# Minibinder design against a cyanobacterial ubiquinone biosynthesis protein

The target is a ubiquinone biosynthesis protein from Cyanophyceae.

Target sequence: MQKGNLGFILKMAQTINPQIYPGRELSINLEELRQLPEGTLGRELAYFFDENGFEPLNSGDWIQRTHDIWHVLTGLSPSKDDEFILQAFTRSQVFRPSSAILVLAGLLTHKCNLQEIIKVIRSGKMAKKLIDWDVESDWATPLTEVREKLGVIPLNQKLEAMNDE

Starting binder: DDLLDEILDDVKRFLEENYDPDDPEGEVRKFKYVVNFLFEDIGNSDRKKKLRNEFFKKVNKMKDNFDLEKAFEAFRKLVKKVYKDDDDDD

Folding the sequences together gives this model.
Amino acid sequence: MQKGNLGFILKMAQTINPQIYPGRELSINLEELRQLPEGTLGRELAYFFDENGFEPLNSGDWIQRTHDIWHVLTGLSPSKDDEFILQAFTRSQVFRPSSAILVLAGLLTHKCNLQEIIKVIRSGKMAKKLIDWDVESDWATPLTEVREKLGVIPLNQKLEAMNDE
Amino acid sequence: DDLLDEILDDVKRFLEENYDPDDPEGEVRKFKYVVNFLFEDIGNSDRKKKLRNEFFKKVNKMKDNFDLEKAFEAFRKLVKKVYKDDDDDD
Repeated sequence: MQKGNLGFILKMAQTINPQIYPGRELSINLEELRQLPEGTLGRELAYFFDENGFEPLNSGDWIQRTHDIWHVLTGLSPSKDDEFILQAFTRSQVFRPSSAILVLAGLLTHKCNLQEIIKVIRSGKMAKKLIDWDVESDWATPLTEVREKLGVIPLNQKLEAMNDE
Repeated sequence: DDLLDEILDDVKRFLEENYDPDDPEGEVRKFKYVVNFLFEDIGNSDRKKKLRNEFFKKVNKMKDNFDLEKAFEAFRKLVKKVYKDDDDDD
């Protein structure tokens, strides 16, 4: 996600999307997460925030509040190219017009390719609904176990790992 | 291609579910918002600006008789034309 577009994208999402669990709060204590063992969901999330200089979102619906956790689950970086892929994953999980519009922009700029988007959408349709997942119960759970429980294939290694057979 | 049409159908569904038949000028503004977002994110080439302006002319001609189905099908054609013709946008 480009830094210059963050406020605009958040405003668009709040304006046009059906709001998913808008009153549900997410408590992220970075100091506590940093103390978790390496490879756990919470530790990997803390690493994601620290590596990129990000802070947890405190506004928007549940999907916006958990957006960075979706990055960790899928293994997608915060780069613009990977953000288009994550938006395709999100679109496959829930009706989210802002995600559809962003994927369309990515296809029109050739920043993502159609075959990858097809694979991502299939992966998201096969995964369990992340909006119903109790993320806070799994901070200390190894990320590999969380992914297996939810049926999420890591997309940063997706094409090479799934094709390395 | 089928995926591009599926993504466009999500945008169409958003417009249909939020359509106000008593505010056709508002519906035109909604279309313009989406189109401007897409063209601003994908660059400002003179060719893309011309395509956008031609689309807006079509939508503006509908003003008092705005027809979401016709407007969206014109938008679908615009998107597909931009997608196919984007080889000059190095």

All structures and outcomes here are computed predictions, not measurements.

## 1. F14I and L38M

The starting binder is our reference. Its F14, in helix 1, touches target I16 and P97, while L38, in helix 2, rests on target L104 and A105. With F14I and L38M, predicted binding is looser. The variant cannot be placed reliably on the target. Both swaps keep hydrophobic character but change shape, and either could be responsible.

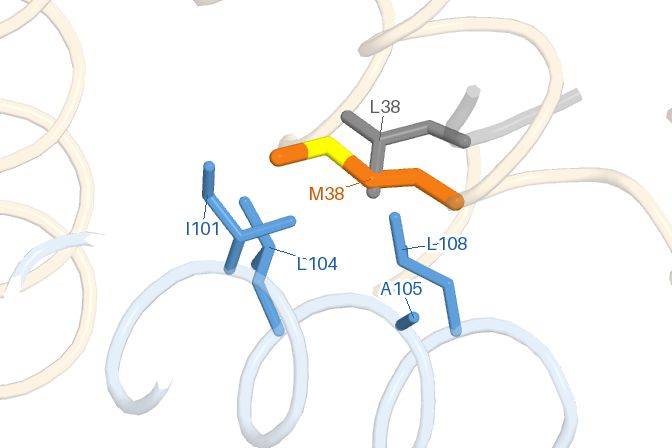
L38M near target I101, L104, A105 and L108, with the old side chain gray, the new one orange and target residues blue. Each close-up shows one of several predicted models, with close polar atoms joined by dashes; the text goes by what most predictions agree on, which may be fewer bonds.

## 2. D10Q

Binder D10, in helix 1, forms a salt bridge with target R91 and touches A100. With D10Q, predicted affinity falls. No dependable pose emerges, but a neutral amide cannot form a salt bridge, which suggests that the charge matters.

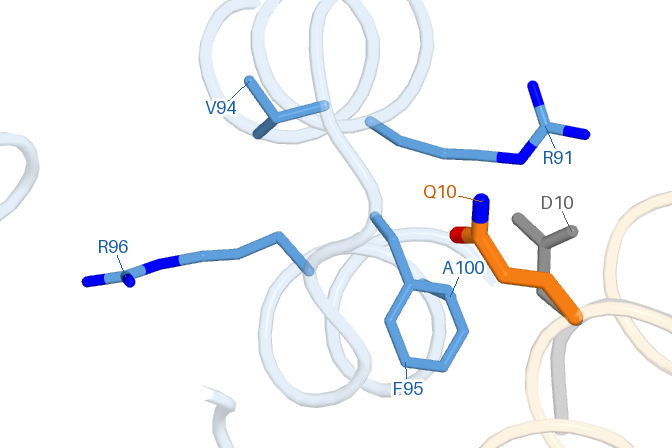
D10Q near target R91, F95 and A100.

## 3. L4Q and V11W

In binder helix 1, L4 grazes target L104 and L107, and V11 grazes target A100 and I101. The L4Q, V11W variant is predicted to bind less tightly than the reference. Its placement is uncertain. A polar group beside leucines or a bulky ring in place of valine could each be the cause.

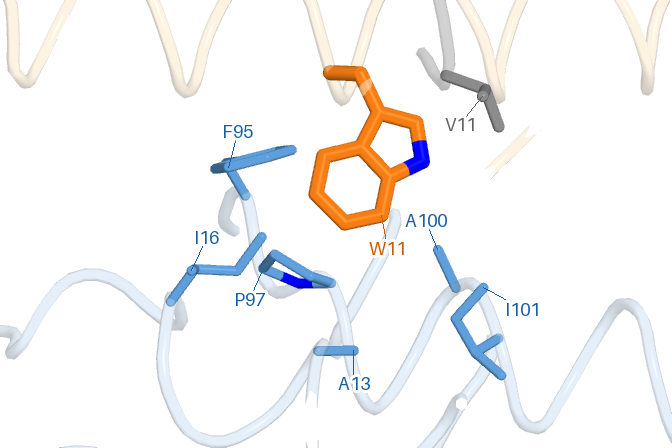
V11W near target I16, P97, A100 and I101.

## 4. R13N

Binder R13, in helix 1, lies against target F95. The R13N variant's predicted affinity decreases. With no trustworthy pose, contacts cannot explain this. Asparagine tends to be less favorable in helices, which may contribute.

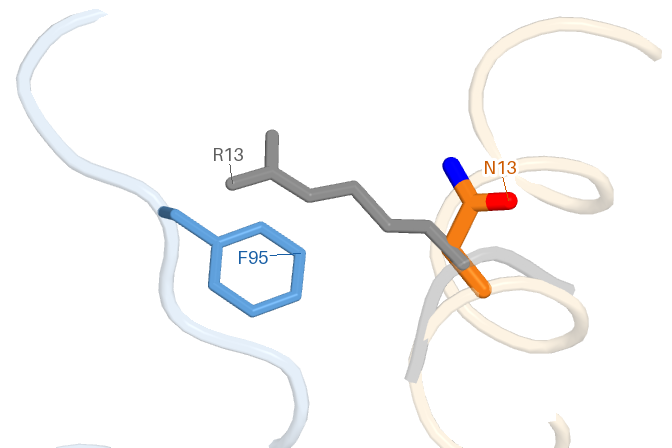
R13N beside target F95.

## 5. L4A and D10E

L4A shortens the binder leucine near target L104 and L107, and D10E lengthens the acid paired with target R91. Together they are a predicted setback for binding. The pose is unresolved. Keeping the charge is not enough in this pair, though the loss could come from either swap.

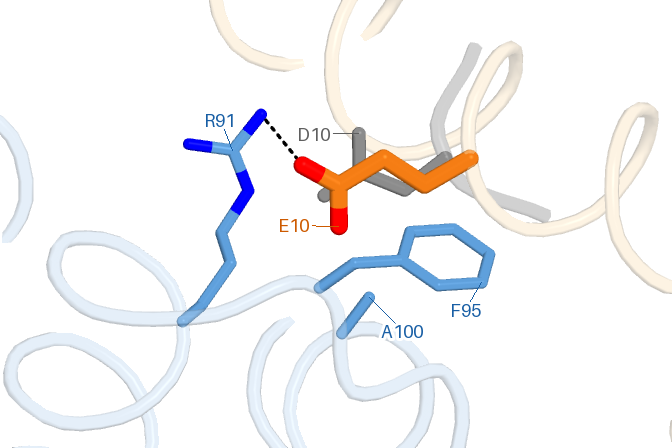
D10E near target R91, F95 and A100.

## 6. E6Q and L38N

Binder E6, in helix 1, makes a backbone hydrogen bond with target R91, and binder L38 rests on target L104 and A105. The computed verdict on E6Q with L38N is detrimental. No clear arrangement is found. Removing an acid near arginine and placing an amide on a hydrophobic surface are both plausible costs.

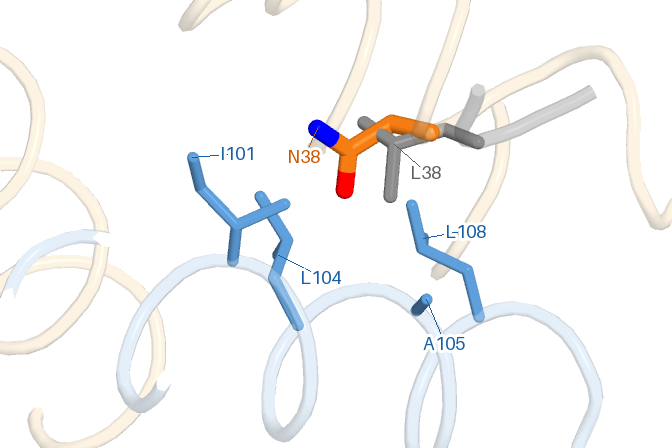
L38N near target I101, L104, A105 and L108.

## 7. I42S

Binder I42, in helix 2, contacts target L108 and T109. The I42S variant is predicted to bind more loosely than the reference. Its position on the target is unclear, but small, polar serine presumably cannot cover L108 as isoleucine does.

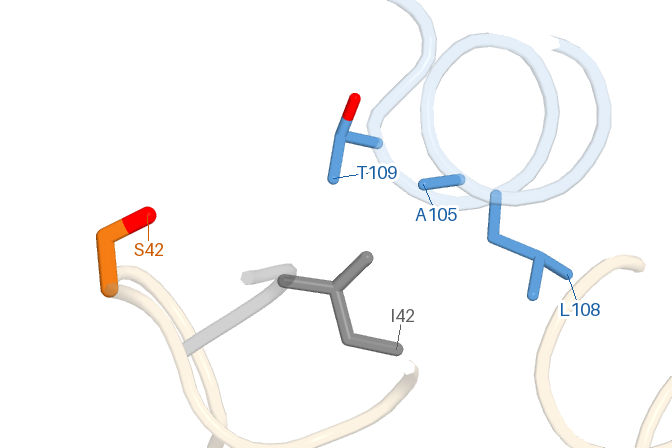
I42S, overlaid on the earlier design's pose, near target A105, L108 and T109.

## 8. V34L and Y83F

Binder V34, in helix 2, brushes target I101, and Y83, in helix 4, leans on target L107 and L108. With V34L and Y83F, modelled affinity falls. There is no reliable structure to show whether the larger leucine or the missing hydroxyl matters. The starting binder remains the reference.

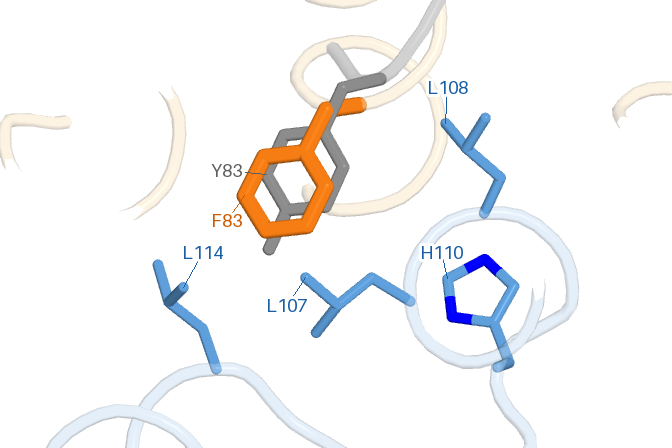
Y83F near target L107, L108, H110 and L114.

## 9. D41F

Binder D41, in helix 2, only skims target N5 and T109. The D41F variant is predicted to bind far more tightly and becomes the reference.

The new ring contacts target I9, F84, L102 and A105, and binder L38 now reaches target L108. The likely lesson is that a charged residue was facing a hydrophobic patch. Phenylalanine can bury that surface without the cost of stripping water from a carboxylate.

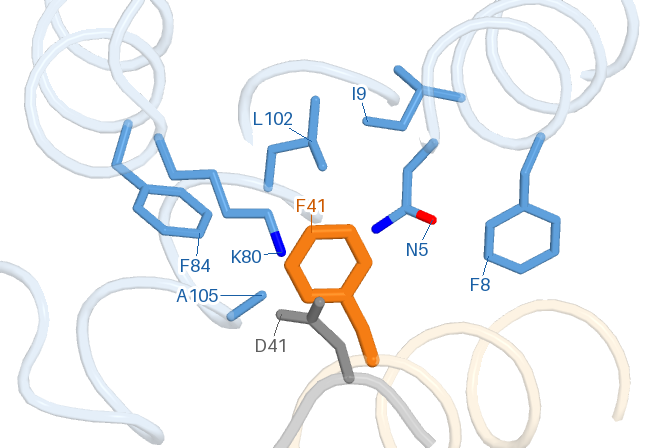
D41F near target F8, I9, F84, L102 and A105.

## 10. F37T and D86S

Binder F37, in helix 2, touches target F8, M12 and I101. Binder D86, in the closing loop, has little contact with target H110. With F37T and D86S, predicted affinity increases, and both swaps are carried forward.

T37 keeps target F8 and M12, and S86 hydrogen-bonds to the backbone of target L108. Binder L38 gains target I101, while F41 gains target F8 and M12 but leaves F84. Binder Y33 and V34 lose target M12 and I101, respectively. A smaller residue at 37 may let its neighbors settle, but the new hydrogen bond could also explain the gain.

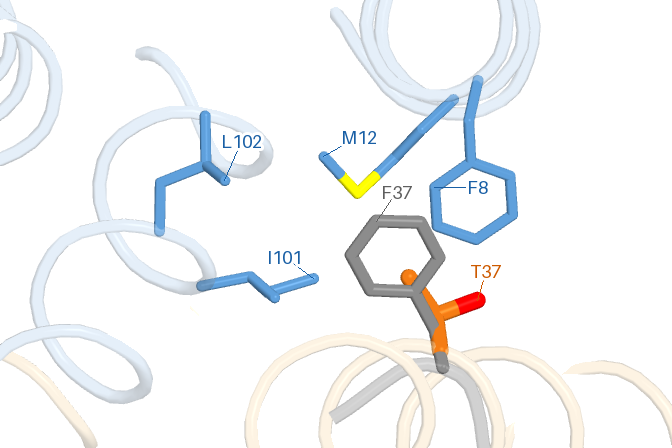
F37T near target F8, M12, I101 and L102.

## 11. D10R and V11Y

Binder D10 pairs with target R91, and V11 sits loosely by target A100, I101 and L104. Introducing D10R and V11Y is a large predicted setback.

R10 touches target F95, and Y11 meets target P97 and I101. Binder E6 now forms a salt bridge with R91, but the one from position 10 is gone, and binder L8 and R13 lose target L104 and F95. Charge repulsion, crowding by the ring, or both may be responsible.

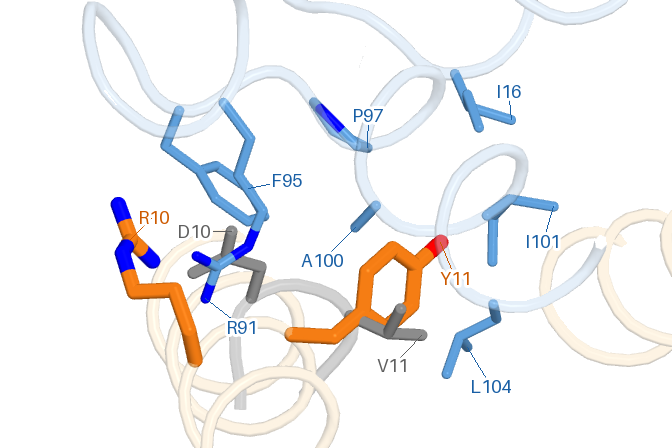
V11Y and D10R near target R91, F95, P97, A100 and I101.

## 12. D1S and I7L

Binder D1, at the chain's start, grazes target L114, and I7, in helix 1, contacts target A100, V103 and L104. The computed verdict on D1S with I7L is beneficial, and this variant becomes the reference.

S1 remains peripheral. L7 keeps the isoleucine's partners and adds target R91. Binder E6 trades its backbone hydrogen bond for a salt bridge with R91, and binder D10 gains target F95. Leucine may seat the helix better, although neither swap is tested alone.

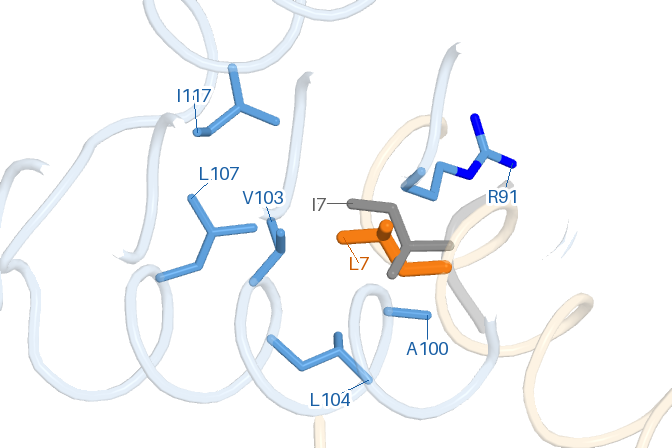
I7L near target R91, A100, V103 and L104.

## 13. L8R and E40N

Binder L8, in helix 1, touches target L104, and E40, in helix 2, touches target F8. With L8R and E40N, binding is expected to be looser than in the reference.

N40 still meets target F8, but R8 finds no stable partner. Binder F41, Y83 and S86 also lose links to target I101, L114 and H110, respectively. Leucine may suit the surface at L104 better, though E40N could share the cost.

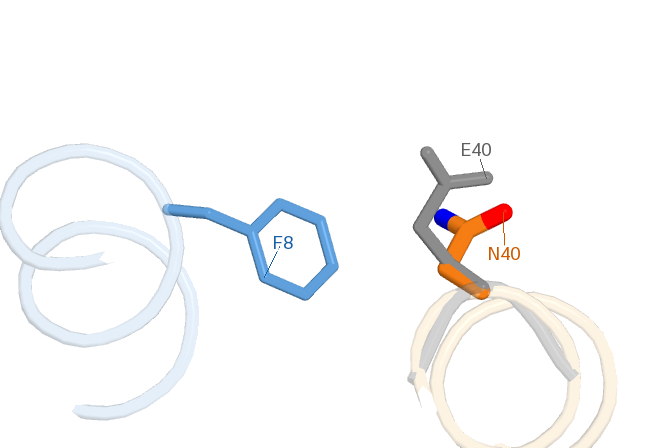
E40N beside target F8.

## 14. L3M and R13S

Binder L3, in helix 1, contacts target L107, L114, I117 and I118, while binder R13 lies on target F95. With L3M and R13S, predicted affinity stays about where it was, so the reference stands.

M3 exchanges target L107 for I121, and S13 still touches F95. Arginine therefore seems dispensable here. The earlier R13N loss may reflect asparagine itself or the different background.

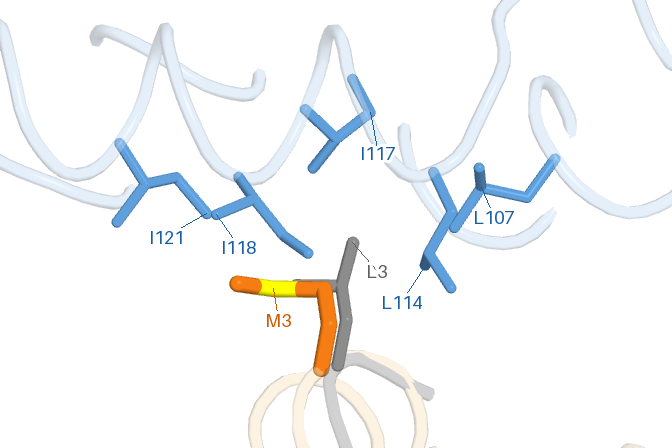
L3M near target L107, L114, I117, I118 and I121.

## 15. L38I and F41L

Binder L38 covers target I101, L104, A105 and L108, and F41 spans target F8, I9, M12, I101, L102 and A105. The L38I, F41L variant is predicted to bind about as tightly as the reference and is not carried forward.

I38 retains only target I101, L41 keeps target F8, L102 and A105, and binder Y83 loses target L114. The thinner contacts do not explain the unchanged result. Perhaps hydrophobic character matters more at 41 than an aromatic ring.

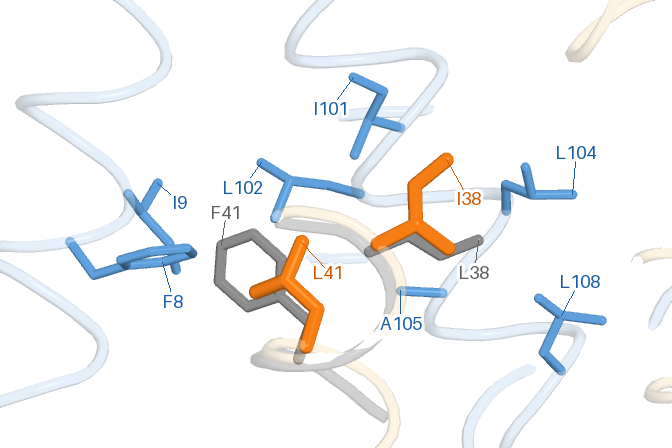
F41L and L38I near target F8, I101, L102, A105 and L108.

## 16. L4R and L8F

In binder helix 1, L4 touches target L107 and L8 touches target L104. With L4R and L8F, predicted affinity decreases.

R4 only grazes target L104 and L107, while F8 of the binder keeps L104. Binder L3 and T37 gain target I121 and I101, but binder V82 loses target L108, and Y83 loses target L107 and L114. Either swap may be nudging helix 4 away.

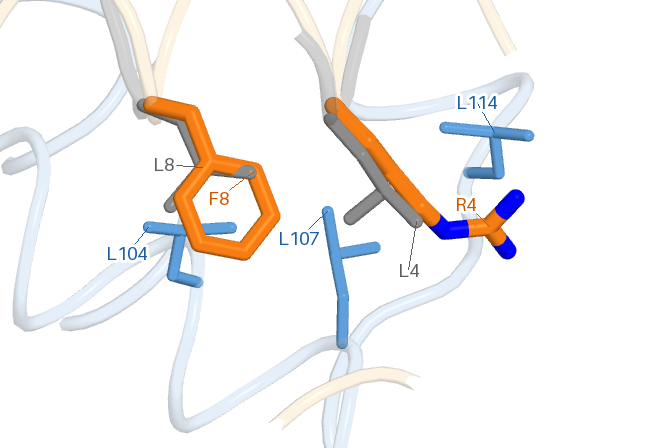
L4R and L8F near target L104, L107 and L114.

## What this target wants

The best design is variant 12, which carries D1S, I7L, F37T, D41F and D86S. It is predicted to bind far better than the start, with a confidently modelled interface.

Final binder: SDLLDELLDDVKRFLEENYDPDDPEGEVRKFKYVVNTLFEFIGNSDRKKKLRNEFFKKVNKMKDNFDLEKAFEAFRKLVKKVYKDSDDDD

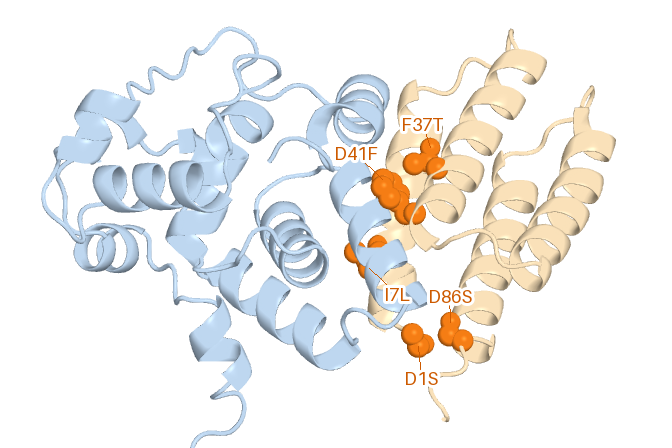
The final complex, with the target pale blue, the binder pale orange and the changed side chains as orange spheres.

The predictions favor broad hydrophobic coverage. The clearest case is binder position 41, which faces target F8, I9, M12, L102 and A105. Phenylalanine is predicted to do far better than aspartate there, and leucine appears tolerated. Beside it, binder L38 and I42 cover the target helix from I101 to T109, and the smaller threonine is accommodated at 37.

In binder helix 1, leucines at 3, 4, 7 and 8 meet the surface around target L104, L107 and L114, with methionine tolerated at 3. Binder F14 covers target I16 and P97, and binder V79, V82 and Y83 close around target L108.

At the polar edges, the favored design pairs binder E6 and D10 with target R91 and places S86 within hydrogen-bonding reach of target H110.

The predictions argue against replacing binder D10, placing polar residues at 4, 8, 38 or 42, putting large rings at 11, or using asparagine at 13. Only D10Q, R13N and I42S isolate such losses, so the other cautions are less certain.